The target is arsenate reductase from Marinoscillum, possibly a single domain of the protein. The binding site combines helical residues with the loops around them, and its surface offers acidic, basic and hydrophobic side chains as well as backbone groups available for hydrogen bonding.

Target sequence: MEIAENEMLFIYDSNDLQDREALAYAKSLKHYHVKALDVRKHTFTEWQLEEILERLEMEPDDLINQRSAVYLEEYVGVELSREDALKAIRKHTDLIRTPVAIYHDTARLIGSSYEFIKKEM

Starting binder, a 122-residue nanobody: QVQLQESGGGLVQAGGSLRLSCAASGNTSSIYYTGWYRQAPGKEREFVASILRDGSTNYADSVKGRFTISRDNAKNTVYLQMNSLKPEDTAVYYCAVALPGPSSYKFRGSYWGQGTQVTVSS

All structures and binding effects here are computed, not measured. Numbering runs sequentially along each chain, without an antibody numbering scheme.

At the start, the nanobody's CDR3 loop lies along target Asn65, Gln66 and Arg67, while its framework meets target Leu72, Glu73 and Val76. Each candidate mutates the working design, the best nanobody so far.

What does Tyr105Gln do in CDR3?

Prediction: Binding is much weaker. The original tyrosine rests against target Asn65 and Arg97, and its backbone hydrogen-bonds with that of target Gln66. With glutamine, no reliable pose emerges, which suggests that this version of the loop depends on the ring's packing.

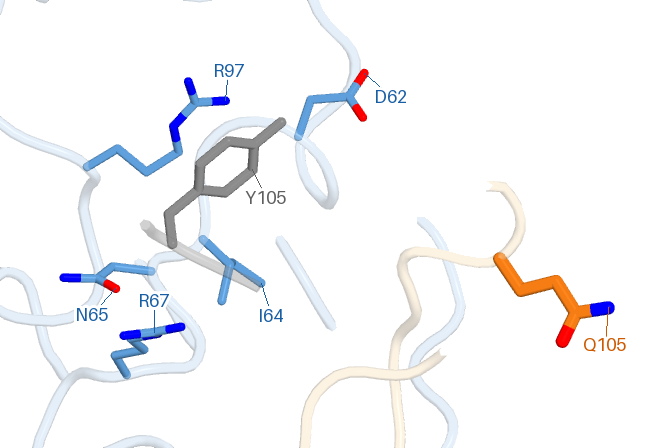
Tyr105Gln overlaid on the earlier pose, with the old side chain in gray, the new one in orange, and target residues including Asn65 and Arg97 in blue. These views use one predicted model apiece and draw its polar contacts as dashes; a bond that most other predictions lack is treated as absent in the text.

How does Tyr105Pro fare?

Prediction: It strongly destabilizes the complex, leaving the binding mode uncertain. Proline removes the ring, restricts the backbone and has no amide hydrogen to donate, any of which could disturb the pairing with target Gln66.

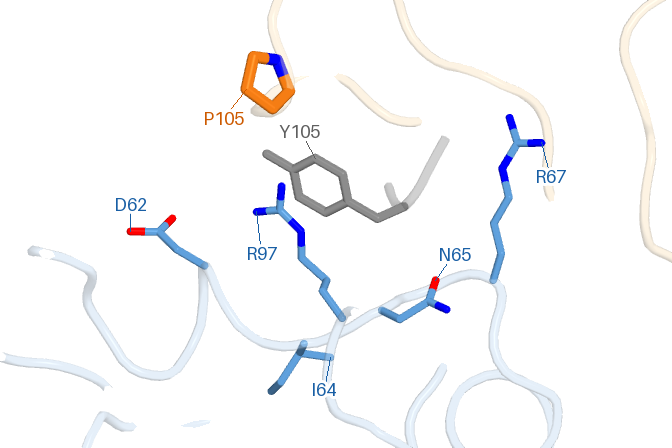
Tyr105Pro overlaid on the earlier pose, near target Asn65 and Arg97.

What about Asn58Ile/Tyr105Ile/Phe107Pro?

Prediction: Affinity falls sharply, and the nanobody cannot be placed with confidence. Besides replacing the tyrosine, this candidate removes the CDR2 asparagine's hydrogen bond to target Glu73 and the CDR3 phenylalanine that lies against target Gln66, Arg67 and Leu72. Their separate costs are unknown.

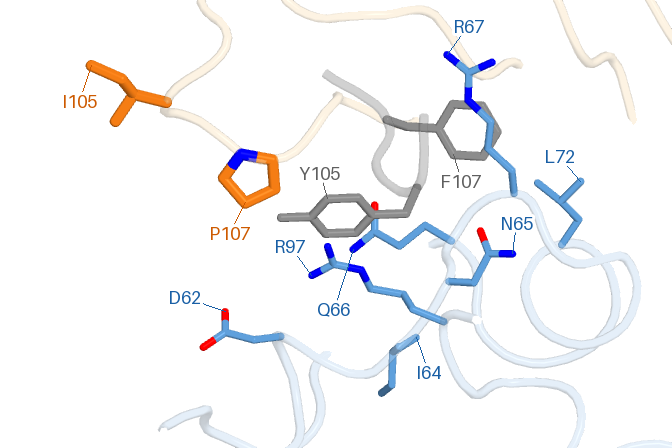
Tyr105Ile and Phe107Pro overlaid on the earlier pose, beside target Asn65, Gln66, Leu72 and Arg97.

What happens with Gly101Ser/Tyr105Asn/Lys106Phe, all in CDR3?

Prediction: The candidate is far inferior by the score, again without a dependable pose. Binder Gly101 has no steady contact, but Lys106 forms salt bridges with target Asp61 and Asp62, which phenylalanine cannot do. The tyrosine changes too, so charge alone cannot be blamed.

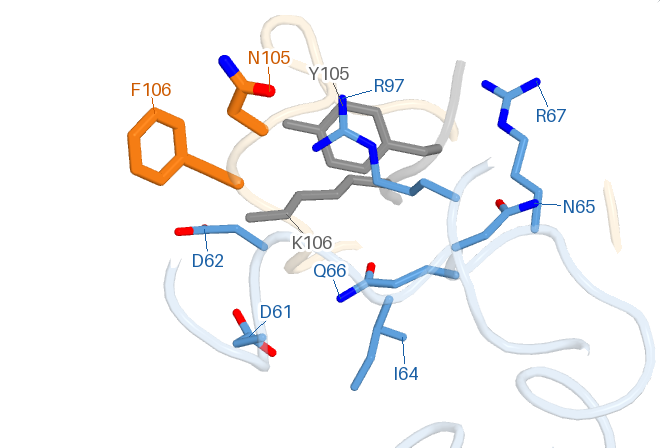
Tyr105Asn and Lys106Phe overlaid on the earlier pose, near target Asp61, Asp62, Asn65 and Arg97.

Does Ser103Asp make a difference?

Prediction: Binding is essentially unchanged. Serine and aspartate both merely graze target Arg67, so the added CDR3 charge finds no firm partner. The starting nanobody remains the working design.

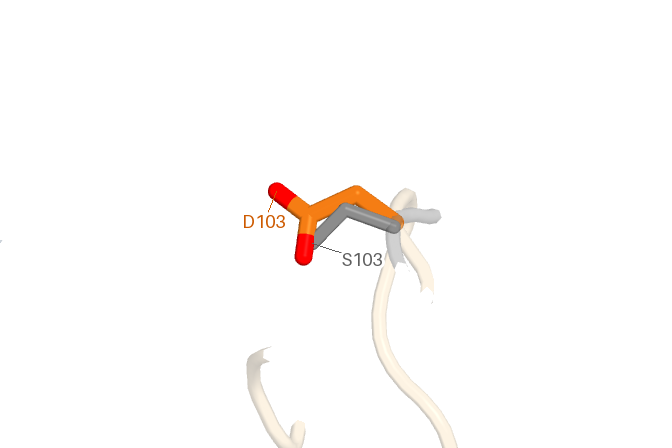
Ser103Asp, with no target residue close enough to be drawn.

What follows from Tyr105Ala?

Prediction: Binding is weaker. The pose shifts, and alanine sits against target Asp62 and Arg97, without the Asn65 contact or the backbone bond to Gln66. Binder Ser104 also loses its backbone bond to target Arg67. Binder Tyr33, Ser50 and Asn58 make new contacts with target Glu73, but these apparently do not compensate.

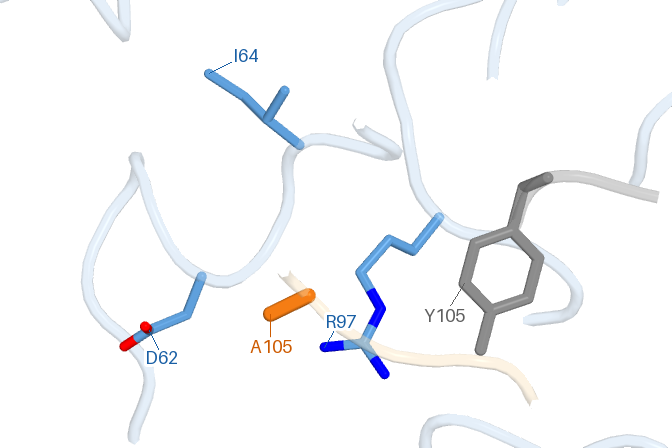
Tyr105Ala near target Asp62, Ile64 and Arg97, with the old binder overlaid on the new pose.

How does Ser103Asp/Lys106Arg/Phe107Leu compare?

Prediction: Affinity rises substantially, and this becomes the working design. The backbones of binder Asp103 and Arg106 now hydrogen-bond to target Arg67, although the lysine's salt bridges are gone. Binder Leu107 keeps the backbone bond and packing with target Gln66, and meets Tyr71 in place of Arg67 and Leu72.

The loop may simply fit better along the target. Ser103Asp was neutral alone and the other mutations were not tried singly, so the credit belongs to the combination.

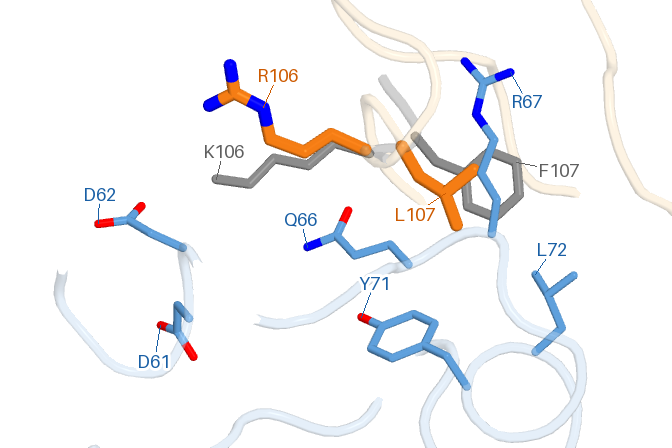
Lys106Arg and Phe107Leu among target Asp61, Asp62, Gln66, Arg67, Tyr71 and Leu72.

What is the effect of Pro100Ala?

Prediction: It stabilizes the complex and is carried forward. Both residues only brush target Arg67, so contacts do not explain the gain. Removing proline's constraint may let CDR3 settle more comfortably.

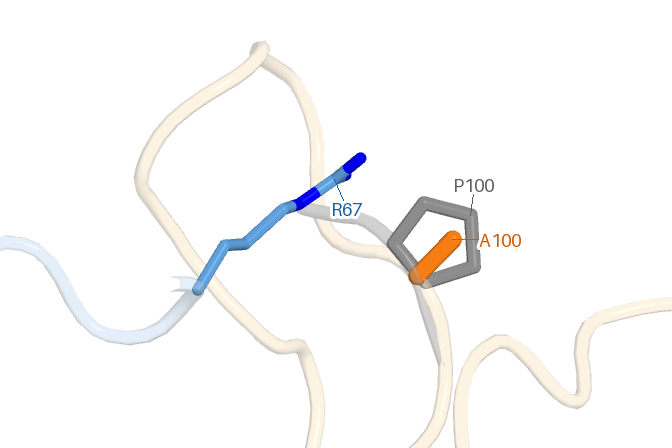
Pro100Ala beside target Arg67.

Where does Leu107Asn lead?

Prediction: Binding becomes much weaker, and no convincing pose remains. Asparagine is similar in size to leucine but polar, so the packing against target Gln66 and Tyr71 probably needs a hydrophobic side chain.

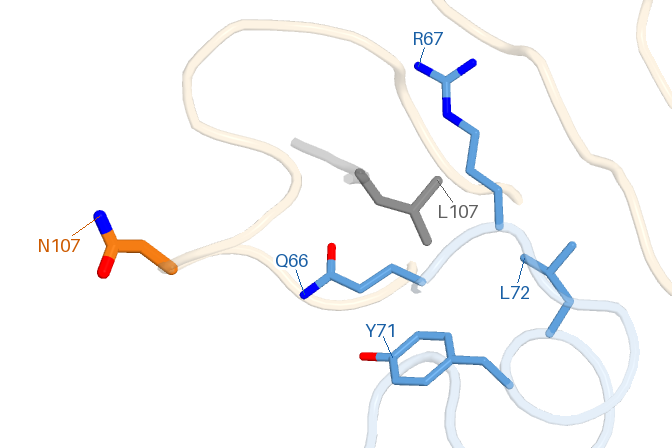
Leu107Asn overlaid on the earlier pose, near target Gln66 and Tyr71.

What about Ala98Ile, at the base of CDR3?

Prediction: Affinity falls. Alanine makes only glancing contact with target Leu72 and Val76, whereas isoleucine packs against Val76. The extra contact does not explain the loss, though a branched side chain might crowd the loop's base.

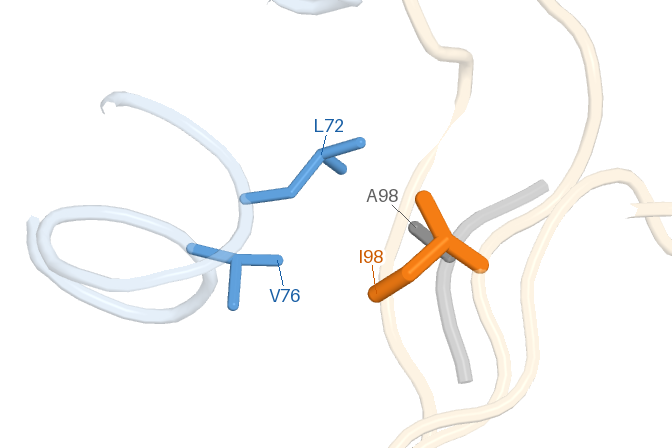
Ala98Ile next to target Leu72 and Val76.

How does Tyr105Trp perform?

Prediction: It is about level by the score and is not kept. Tryptophan preserves the packing on target Asn65 and Arg97 and the backbone bond to Gln66, and adds a backbone bond to Arg67. The larger ring seems to fit without offering an advantage.

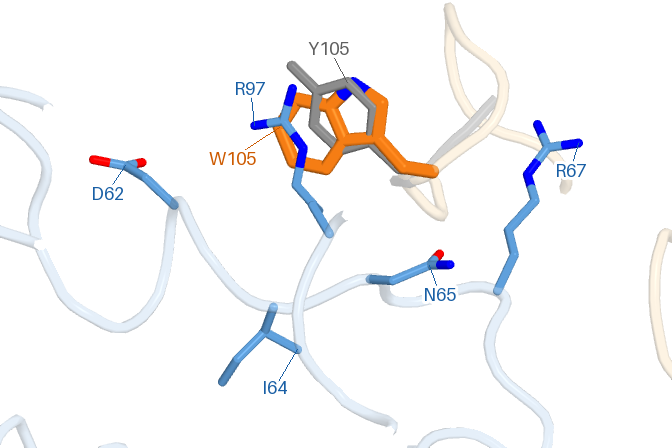
Tyr105Trp beside target Asn65, Arg67 and Arg97.

What does Tyr105Gln do in the current working design?

Prediction: Binding is stronger, and the mutation is kept. Glutamine retains the tyrosine's contacts while adding hydrogen bonds to target Arg97 and the backbone of Thr98. Nearby, binder Asp103 gains a salt bridge to target Arg97, and binder Arg106 gains a salt bridge to target Asp61 and a hydrogen bond to its backbone.

This same mutation was very damaging in the starting nanobody. The intervening CDR3 changes plausibly hold the loop so that it no longer needs the ring and the glutamine's amide can reach its partners.

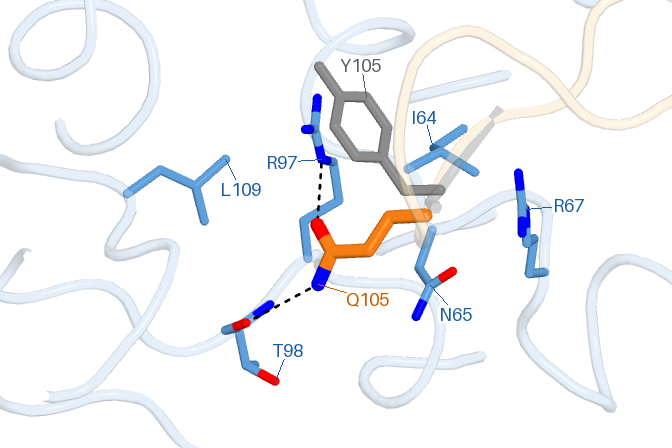
Tyr105Gln near target Asn65, Arg97 and Thr98.

What comes of Gly101Leu?

Prediction: The mutation destabilizes the complex. Where glycine hardly reaches target Arg67, the leucine's backbone bonds to it, as do the backbones of binder Ser104 and Gln105. However, binder Asp103 loses its bonds to target Arg67 and Arg97, and Gln105 loses its hydrogen bond to Arg97. Glycine's flexibility may allow the more favorable arrangement.

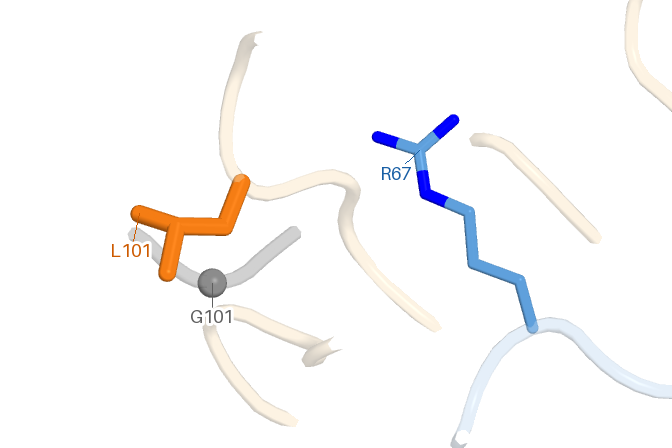
Gly101Leu beside target Arg67.

How does Leu52Phe/Gln105Arg/Ser110Val turn out?

Prediction: It is inferior by the score. In CDR2, Phe52 turns a marginal contact into packing on target Ala69 and Leu72, and in CDR3, Val110 does likewise with target Val76. Binder Arg105 forms salt bridges with target Asp16 and Asp19 but gives up the hydrogen bonds to Arg97 and Thr98.

Elsewhere, binder Gly101 gains a backbone bond to target Arg67, while binder Asn58, Arg106 and Leu107 lose interactions with target Glu73, Gln66 and Tyr71, respectively. The losses appear to outweigh the gains, though no single mutation can be held responsible.

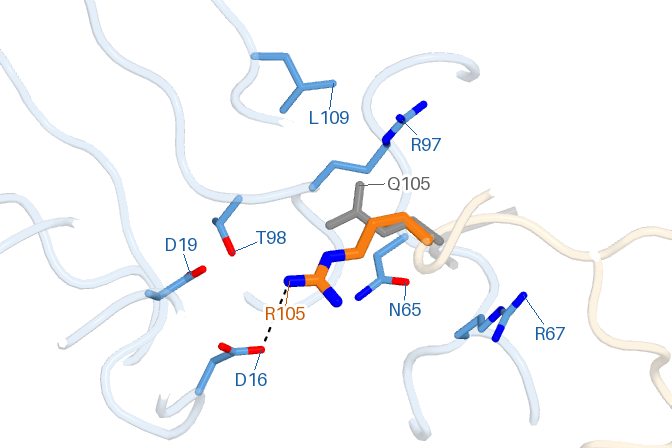
Gln105Arg among target Asp16, Asp19, Asn65, Arg97 and Thr98.

What happens with Arg106Phe?

Prediction: Affinity falls steeply. Phenylalanine keeps the packing on target Gln66 and Arg97 and the backbone bond to Arg67, and binder Gly101 also bonds to Arg67. But the salt bridge to target Asp61 disappears, along with hydrogen bonds to Gln66 and the backbones of Asp61 and Ile64. That polar network seems to be worth far more than relieving the like-charge repulsion from target Arg97.

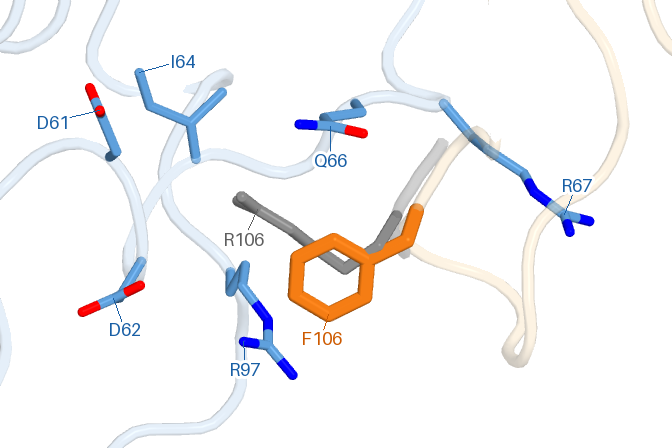
Arg106Phe near target Asp61, Ile64, Gln66 and Arg97.

The best design overall carries Pro100Ala/Ser103Asp/Tyr105Gln/Lys106Arg/Phe107Leu. Its predicted binding is much stronger than the starting nanobody's, and its interface is modelled with confidence.

Final sequence: QVQLQESGGGLVQAGGSLRLSCAASGNTSSIYYTGWYRQAPGKEREFVASILRDGSTNYADSVKGRFTISRDNAKNTVYLQMNSLKPEDTAVYYCAVALAGPDSQRLRGSYWGQGTQVTVSS

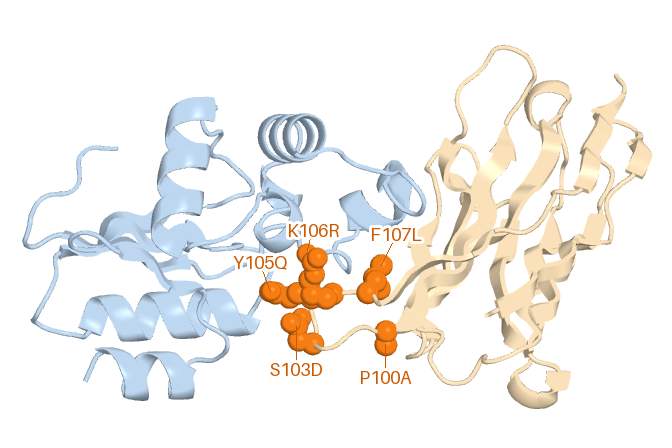
The final complex, with the target in pale blue, the binder in pale orange and the side chains that differ from the start as orange spheres.

The predictions favor a CDR3 that forms backbone hydrogen bonds with target Gln66 and Arg67, with binder positions 105 to 107 at its core. Position 106 suits arginine, which reaches target Asp61 and nearby backbone. Position 107 suits a hydrophobic residue such as leucine, against target Gln66 and Tyr71. At 105, tyrosine serves in the original loop, while glutamine is preferred in the remodelled one, where it joins binder Asp103 in engaging target Arg97.

Around this core, the predictions favor small residues at binder positions 98, 100 and 101. The best design also keeps Tyr33, Tyr37, Arg45, Phe47, Asn58 and Trp112 against target Leu72, Glu73 and Val76, though none of these was tested alone. The changes to avoid are proline or alanine at 105, phenylalanine at 106, asparagine at 107, and added bulk that gains contacts at the expense of the existing polar network.